Editing an antibody Fv against a DUF4032 domain-containing protein

The target is a DUF4032 domain-containing protein from unclassified Candidatus Omnitrophota: MKDLKELLKDKKVVEEINKHLWNESQKAGYSIGLERATDEWLRLYAAEWMKYHNPEGYRKWKEKRKK

The starting Fv, with heavy (HC) and light (LC) chains each numbered sequentially: VH: QVQLVQSGAEVKKPGASVKLSCKASGYTDTYQYTNWVRQAPGQGLEWIGRISSLLRDTSYAQKFQGRATLTADESTSTAYMELSSLRSEDTAVYFCARRDSYDSGLGLAYWGQGTLVTVSS VL: DIQMTQSPSSLSASVGDRVTITCRASQSVSDYLNWYQQKPGKAPKLLIYAASSLHSGVPSRFSGSGSGTDFTLTISSLQPEDFATYYCQQSYSSESTFGQGTKVEIK

The two are predicted to dock like this:
Amino acid sequence: MKDLKELLKDKKVVEEINKHLWNESQKAGYSIGLERATDEWLRLYAAEWMKYHNPEGYRKWKEKRKK
Amino acid sequence: QVQLVQSGAEVKKPGASVKLSCKASGYTDTYQYTNWVRQAPGQGLEWIGRISSLLRDTSYAQKFQGRATLTADESTSTAYMELSSLRSEDTAVYFCARRDSYDSGLGLAYWGQGTLVTVSS
Amino acid sequence: DIQMTQSPSSLSASVGDRVTITCRASQSVSDYLNWYQQKPGKAPKLLIYAASSLHSGVPSRFSGSGSGTDFTLTISSLQPEDFATYYCQQSYSSESTFGQGTKVEIK
């Protein structure tokens, strides 16, 4: 899955991103903003989340991650 | 490729408002933010704010809070910026810009052609 | 907000020169630092993102380094098409900010 928009429509994913936003903003002492929080969550946690919650999407996403 | 096409130049009087548009074409992720950046004649770049239609999220530079309003229409892939209570200092070229999905980090890889807004009495 | 200060504000250089532009943040921005080139009458062009990553299609003579508060853009051998104004931008906080710019002029 090259396009991550379907993942971002998932309410559970949005909840996780907002938790990330809140946690990192508390550490920083100011808001890091949703754009950065979303980018970080996608880079750091999206693969793990898809592995458990959407195995078929995870397989397709791994297939498109050629380096 | 992504192409951003902006609305045409505007001439306004002090105290008026202006609403600019930025239409995206080509492949775009709907979660991507449209950023707005302006540049007064002979001056540097000034970030105004950003909006994501999918995430329904908007951020503004403090300087523009209360005067700038960013909106978006997902069905037309168009973002809008409205600036109210215009002053001569608001005379500038206004750009919209977006990051590439994964190939620019949070860097702004795609830019519109710019819209000149002239505020004069 | 996070203030970004570029040095120098302008410089004159000859084709072939090594050019170094610095950008200092008023507080850490980690590696959330981007560099842009802008020619008169044109939109900015992304050169470097994430402090040191070269954007696709940008010549390899451009490089970026640094993290935290101090960042450097280097042009290893200045070319005629590199005469432009260069901007840094932090994307670390919710309010993004640009440096004031560095104009690179032909000597």
């Amino acid at each position: 899955m090259k396009d991550l928009k379907e993942l971002l429509k998932d309410k559970k994913v949005v909840e996780e991103i907002n938790k990330h936003l809140w946690n990192e903003s508390q550490k920083a002492g100011y808001s890091i903003g949703l754009e950065r929080a979303t980018d970080e969550w996608l880079r750091l946690y999206a693969a793990e989340w898809m592995k458990y919650h959407n195995p078929e999407g995870y397989r397709k996403w791994k297939e498109k991650r050629k380096k | 490729q992504v192409q951003l096409v902006q609305s045409g130049a505007e001439v306004k009087k002090p105290g008026a408002s202006v609403k600019l548009s930025c239409k995206a074409s080509g492949y775009t992720d709907t979660y991507q933010y449209t950023n707005w950046v302006r540049q007064a004649p002979g001056q540097g770049l000034e970030w105004i704010g950003r909006i994501s239609s999918l995430l329904r999220d908007t951020s503004y530079a403090q300087k523009f809070q209360g005067r700038a309003t960013l909106t978006a229409d997902e069905s037309t892939s168009t973002a809008y910026m409205e600036l109210s209570s215009l002053r001569s200092e608001d005379t500038a070229v206004y750009f919209c810009a977006r990051r590439d999905s994964y190939d620019s980090g949070l860097g702004l890889a795609y830019w519109g052609q710019g819209t000149l807004v002239t505020v004069s009495s | 907000d996070i203030q970004m200060t570029q040095s120098p504000s302008s410089l004159s250089a000859s084709v072939g020169d090594r050019v170094t532009i610095t950008c200092r943040a008023s507080q850490s921005v980690s590696d959330y630092l981007n560099w842009y080139q802008q020619k008169p009458g044109k939109a900015p062009k992304l050169l470097i993102y994430a402090a040191s990553s070269l954007h696709s299609g940008v010549p390899s003579r451009f490089s970026g380094s640094g993290s935290g508060t101090d960042f450097t853009l280097t042009i290893s051998s200045l070319q005629p098409e590199d005469f432009a104004t260069y901007y840094c931008q932090q994307s670390y906080s919710s309010e993004s900010t640009f440096g004031q710019g560095t104009k690179v002029e032909i000597k």

All structures and binding effects here are model predictions, not experimental findings.

Step 1 makes HC Asp29Glu, Asp57Gly and Leu106Phe. HC Asp29 has no stable contact, HC Asp57 lies against target Leu34, and HC Leu106 against target Glu35, Arg36 and Asp39. The combination is predicted to be harmful. The variant cannot be placed reliably, so it is only a guess that phenylalanine crowds the leucine's site.

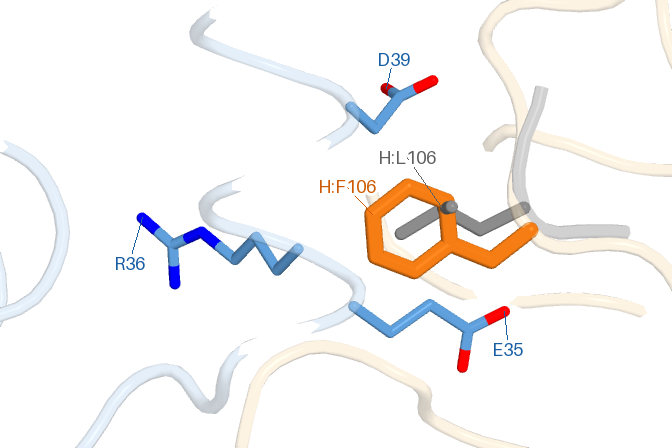
HC Leu106Phe by target Glu35, Arg36 and Asp39, with the old side chain gray, the new one orange and the target blue. Each close-up shows one of several predicted models, with close polar atoms joined by dashes; a bond that most other predictions lack is treated as absent in the text.

Step 2 tries HC Asp29Phe, HC Leu55Arg and LC Tyr92Phe. HC Asp29 is free, HC Leu55 touches target Leu34 and Thr38, and LC Tyr92 meets target Tyr30 and Arg36, with a backbone hydrogen bond to the latter. These edits are expected to reduce affinity. The pose is uncertain, though arginine may suit a nonpolar patch poorly.

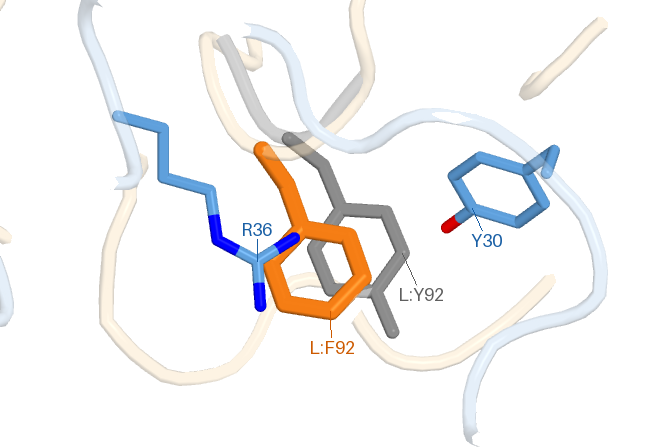
LC Tyr92Phe beside target Tyr30 and Arg36.

Step 3 combines HC Tyr27Phe, away from the contacts, with HC Tyr33Glu and LC Ser93Asn, whose old residues touch target Glu35 and Tyr30 respectively. The result is computed to be unfavorable. No dependable pose emerges, but a new carboxylate beside target Glu35 could be repelled.

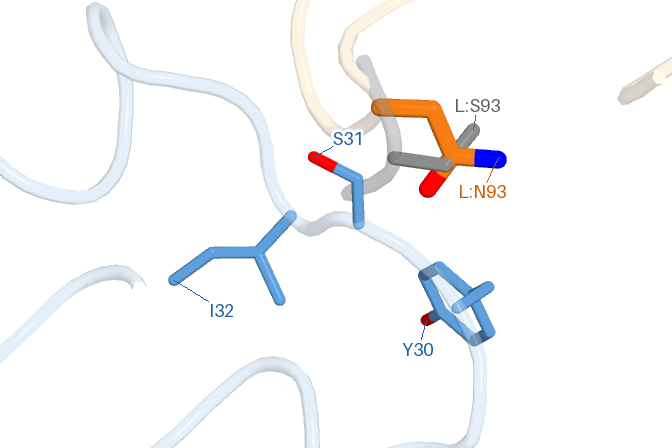
LC Ser93Asn with target Tyr30, Ser31 and Ile32.

In step 4, the edits are HC Tyr33Arg, HC Leu55Phe and LC Tyr32Phe. The HC residues rest on target Glu35 and on Leu34 and Thr38, while LC Tyr32 lies against target Arg36 and hydrogen-bonds to Glu40. This set is predicted to destabilize the complex. The geometry is unresolved; losing the LC Tyr32 hydroxyl is one possible cost.

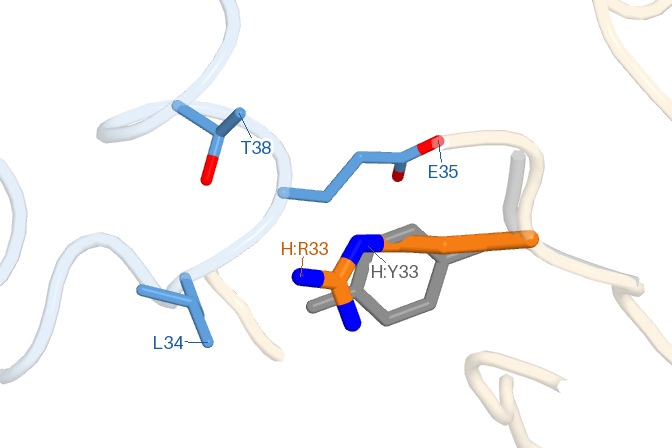
HC Tyr33Arg, overlaid on the template's pose, with target Leu34, Glu35 and Thr38.

Step 5 brings HC Asp29Tyr at a free position, HC Arg50Gly at a salt bridge to target Glu35, and HC Asp57His next to target Leu34. Predicted affinity is about unchanged, and the template stays. With no trustworthy pose, this is weak evidence that the salt bridge is dispensable.

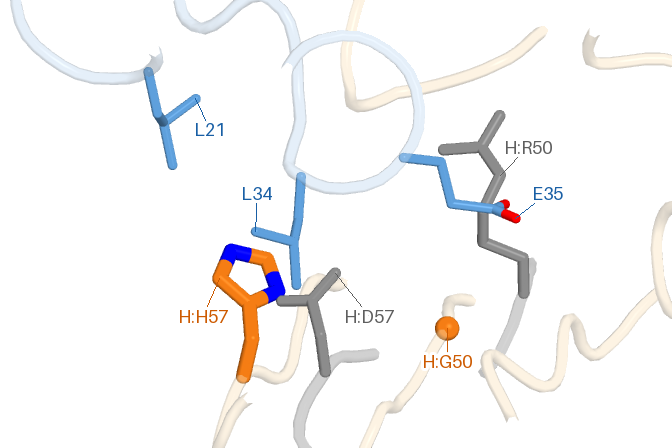
HC Asp57His and Arg50Gly with target Leu21, Leu34 and Glu35.

Step 6 makes HC Asp57Val, again at target Leu34, plus LC Gln27Tyr and Ser93Ile. LC Gln27 only grazes target Tyr30, which LC Ser93 touches. The set is predicted to be harmless but no better, and is dropped. HC Val57 and LC Ile93 keep their partners, and LC Tyr27 meets target Tyr30 and hydrogen-bonds to the Ala28 backbone. HC Leu55 loses target Leu34 and Thr38, however, so gains and losses may cancel.

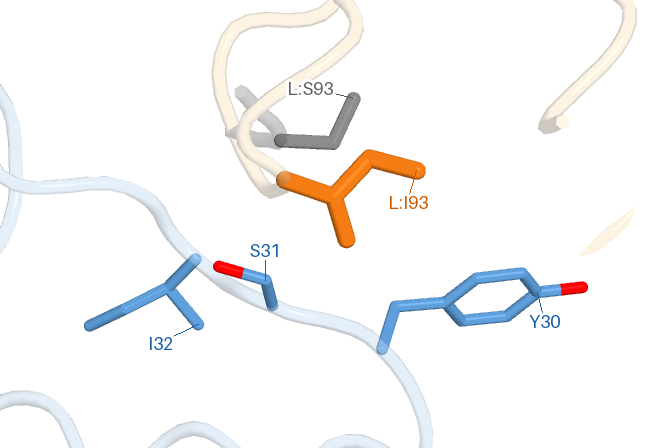
LC Ser93Ile near target Tyr30, Ser31 and Ile32.

Step 7 introduces HC Thr30Asp, Arg56Asn and Gly105Phe. Of the old residues, only HC Thr30 reaches the target, brushing Lys5. The edits are expected to enhance affinity, and all enter the template. HC Asp30 forms a salt bridge with target Lys5, HC Phe105 lies against target Arg43, and HC Asn56 stays free. Charge pairing and an aromatic face against arginine are both plausible contributors.

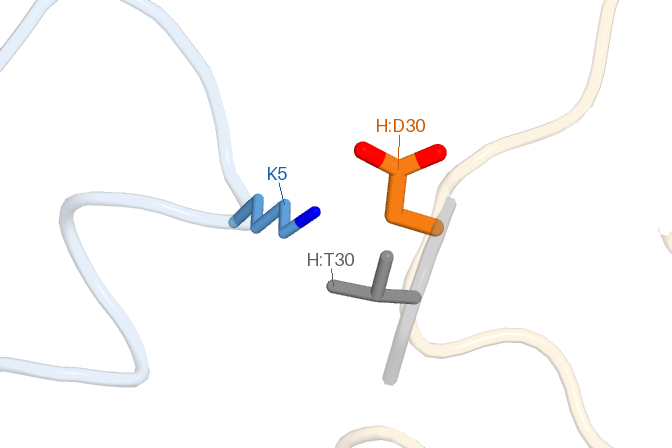
HC Thr30Asp beside target Lys5.

Step 8 applies HC Asp30Asn, Tyr33Trp and Asp57Asn, at residues contacting target Lys5, Glu35 and Leu34 respectively. This is predicted to stabilize the complex greatly and becomes the template. HC Asn30 keeps its contact without the salt bridge, HC Asn57 stays on target Leu34, and HC Trp33 covers both Leu34 and Glu35. The broader ring may bury more of this helix, although no edit is tested alone.

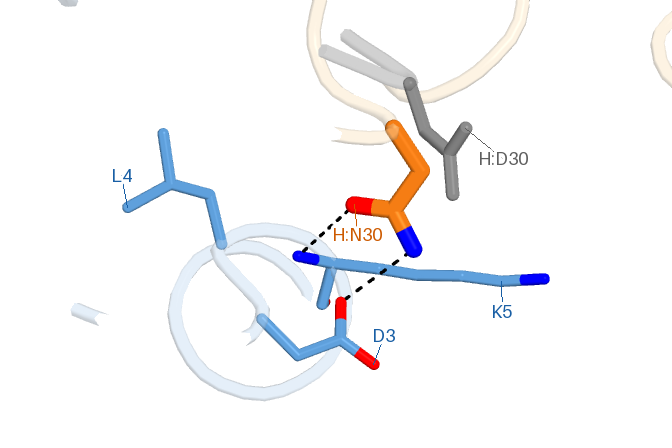
HC Asp30Asn with target Asp3, Leu4 and Lys5.

Step 9 tests HC Asn30Phe at target Lys5, HC Leu55Ile at target Leu34 and Thr38, and LC Tyr32His. In this template LC Tyr32 touches target Arg36 and hydrogen-bonds to Glu40 and Arg43. A large loss of affinity is predicted. The pose is unreliable, but histidine may be too short to maintain those bonds.

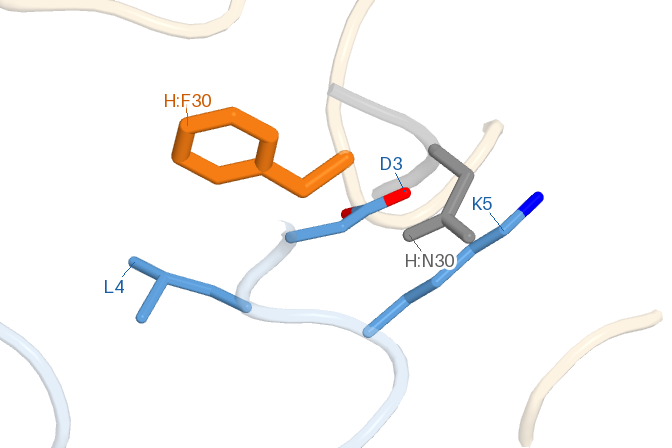
HC Asn30Phe with target Asp3, Leu4 and Lys5.

Step 10 makes HC Phe105Gln at target Arg43, LC Tyr32Lys at target Arg36, Glu40 and Arg43, and LC Ser94Arg, where serine shares a backbone hydrogen bond with target Ser31. The change is computed to be unfavorable. HC Gln105 keeps its partner, and LC Arg94 adds target Ile32 and Gly33. LC Lys32 pairs with target Glu40 but sits close to both arginines, so repulsion may outweigh the salt bridge. HC Tyr31 also loses target Thr38, Asp39 and Leu42.

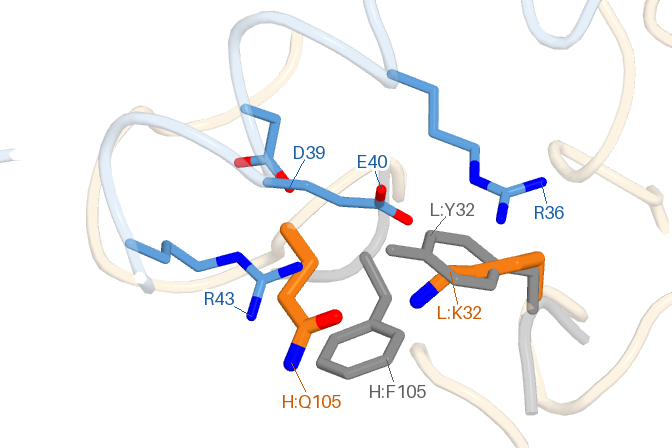
LC Tyr32Lys and HC Phe105Gln with target Arg36, Asp39, Glu40 and Arg43.

For step 11, HC Asn30Arg, Leu54Met and Tyr102Phe go in together. HC Asn30 touches target Lys5, HC Leu54 meets target Lys5, Leu8 and Lys9, and HC Tyr102 meets target Leu4, Asp39, Leu42 and Arg43. They are predicted to be very harmful. None of the replacements holds a stable contact, suggesting that this side of the interface loosens, perhaps partly because arginine repels target Lys5.

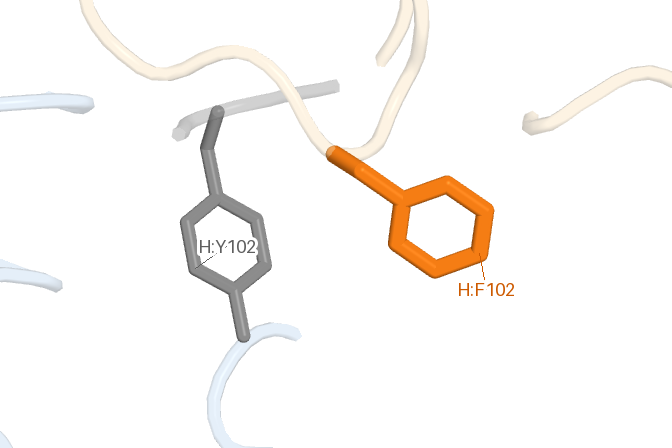
HC Tyr102Phe, with the old binder overlaid on the new pose and no target residue near enough to draw.

Step 12 pairs HC Tyr31Glu with HC Phe105Leu and LC Ser93Glu. HC Tyr31 nestles among target Leu4, Leu8, Thr38 and Leu42 and hydrogen-bonds to Asp39; the others touch target Arg43 and Tyr30. Affinity is expected to fall sharply. HC Leu105 and LC Glu93 keep their partners, but HC Glu31 gives up the hydrophobic patch and sits near the like-charged target Glu35, making it the likeliest cause.

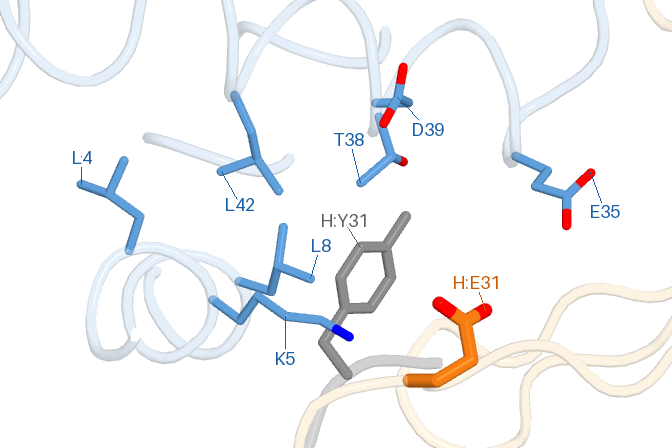
HC Tyr31Glu among target Leu4, Lys5, Leu8, Glu35, Thr38, Asp39 and Leu42.

Step 13 tries HC Trp33Val at target Leu34 and Glu35, LC Gln27His at a hydrogen bond to target Tyr30, and LC Ser94Met at target Ser31. The complex is predicted to be strongly destabilized. No clear pose results, though valine would probably leave much of the tryptophan's surface uncovered.

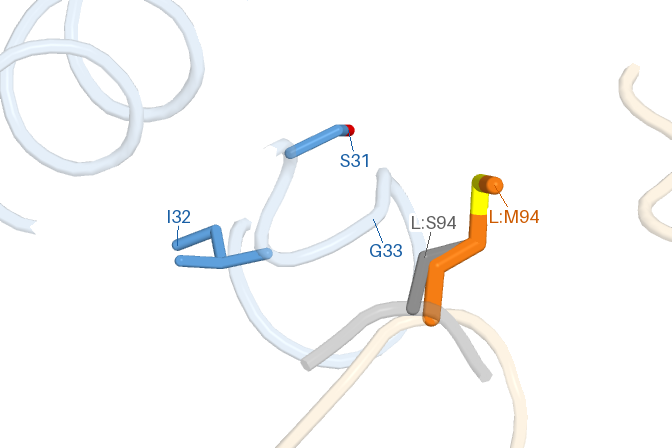
LC Ser94Met beside target Ser31, Ile32 and Gly33.

Step 14 consists of HC Asp29Asn, HC Tyr31Phe and LC Tyr32Ile. HC Asp29 grazes target Leu4, HC Tyr31 occupies the leucine patch and bonds to target Asp39, and LC Tyr32 bonds to target Glu40 and Arg43. This is computed to be highly unfavorable. The placement is uncertain, but neither replacement for tyrosine can make those side-chain hydrogen bonds.

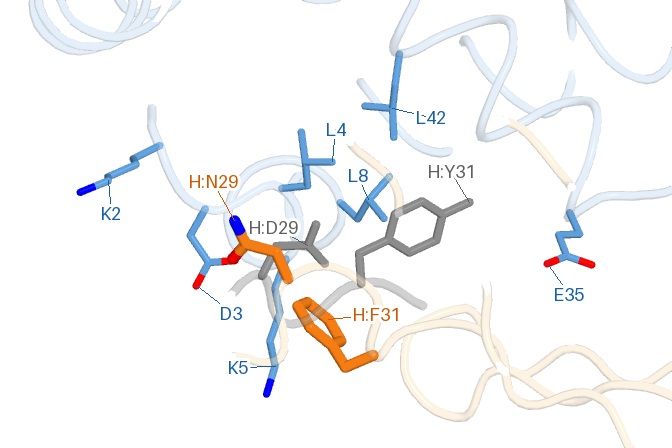
HC Tyr31Phe and Asp29Asn with target Lys2, Asp3, Leu4, Lys5, Leu8, Glu35 and Leu42.

Step 15 makes HC Asn30Asp, HC Asn35Lys and LC Tyr92Gly. HC Asn30 touches target Lys5, HC Asn35 hardly reaches target Glu35, and LC Tyr92 lies on target Ala28, Tyr30 and Arg36. The set is predicted to be helpful and is carried forward. HC Lys35 forms a salt bridge with target Glu35, a likely source of the gain, while HC Asp30 simply rests against target Lys5. LC Gly92 retains the backbone hydrogen bond to target Arg36 and LC Ser28 gains one to target Tyr30, so the lost ring seems expendable.

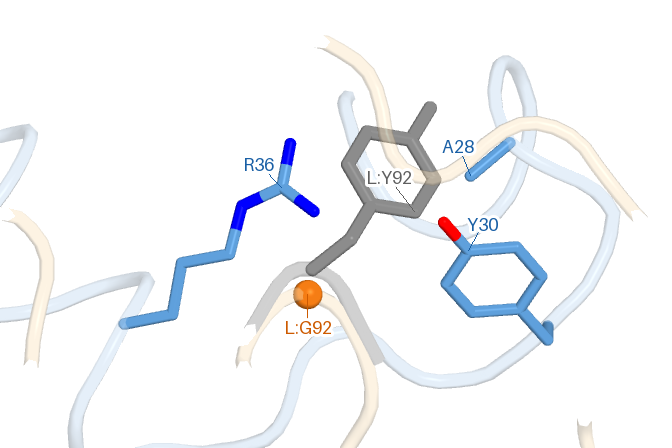
LC Tyr92Gly with target Ala28, Tyr30 and Arg36.

Step 16 tests HC Asp29Phe, Asn57Asp and Leu108Phe. HC Asp29 skims target Leu4, HC Asn57 touches target Leu34, and HC Leu108 has no stable partner. Little change in affinity is expected, so the template stands. Neither phenylalanine engages the target and HC Asp57 keeps the same contact, which suggests these positions are tolerant.

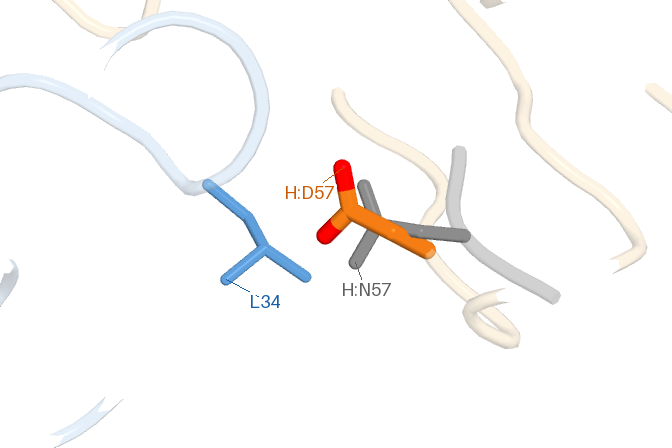
HC Asn57Asp next to target Leu34.

Step 17 combines HC Tyr31Phe, in the leucine patch, with LC Ser28Glu and Ser94Arg, at backbone hydrogen bonds to target Tyr30 and Ser31. The edits are predicted to be harmless, with no gain, and are not kept. Both backbone bonds survive, and LC Arg94 adds target Gly33. HC Phe31 holds target Leu8 and Leu42 but loses Leu4, Thr38 and the Asp39 bond. The hydroxyl thus appears optional here, which points toward LC Tyr32Ile as the costlier edit in step 14.

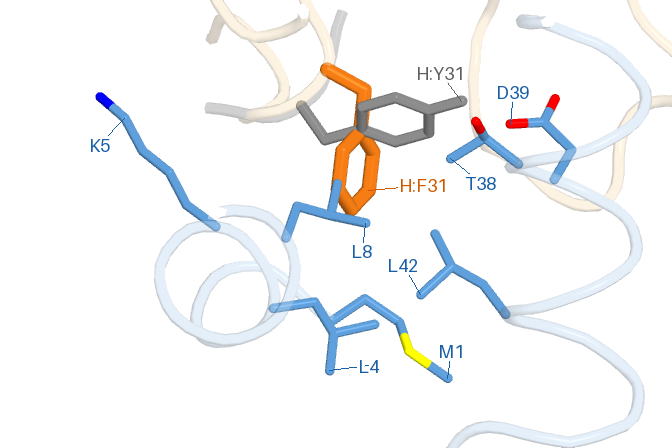
HC Tyr31Phe with target Met1, Leu4, Lys5, Leu8, Thr38, Asp39 and Leu42.

The best design comes from step 15 and carries HC Thr30Asp, Tyr33Trp, Asn35Lys, Arg56Asn, Asp57Asn and Gly105Phe with LC Tyr92Gly. It has a confidently modelled interface and is predicted to bind far better than the start: VH: QVQLVQSGAEVKKPGASVKLSCKASGYTDDYQWTKWVRQAPGQGLEWIGRISSLLNNTSYAQKFQGRATLTADESTSTAYMELSSLRSEDTAVYFCARRDSYDSFLGLAYWGQGTLVTVSS VL: DIQMTQSPSSLSASVGDRVTITCRASQSVSDYLNWYQQKPGKAPKLLIYAASSLHSGVPSRFSGSGSGTDFTLTISSLQPEDFATYYCQQSGSSESTFGQGTKVEIK

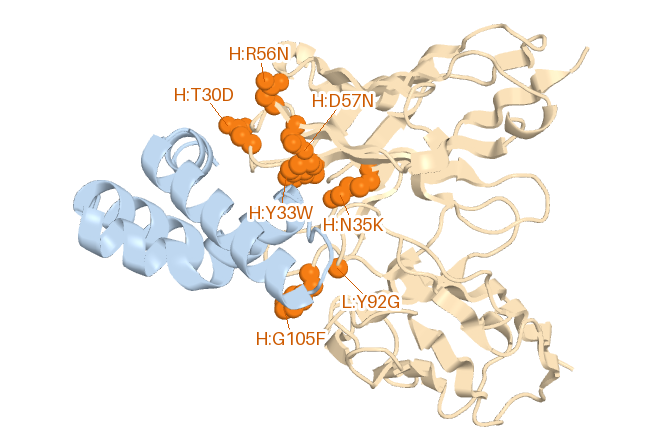
The final complex, with the target pale blue, the binder pale orange and side chains differing from the start as orange spheres.

The predictions favor a binder that covers the target's hydrophobic helix faces and complements the neighboring charges. That means an aromatic ring at HC 31 on target Leu8 and Leu42, tryptophan at HC 33 over target Leu34 and Glu35, and leucines at HC 54, 55 and 106. HC Lys35, Arg50 and Arg99 supply positive charge for target Glu35, with HC Arg99 also reaching Asp39. HC Tyr102 and Phe105 meet target Arg43, LC Tyr32 bridges target Glu40 and Arg43, and HC 30 suits a small polar residue near target Lys5. LC 28, 92 and 94 bond through their backbones and tolerate some side-chain variation.

Since the edits come in groups, individual assignments remain inferences. Still, the predictions argue against acidic residues at HC 31 or 33, bulky ones at HC 30, shrinking HC Trp33, and replacing HC Leu55 or LC Tyr32.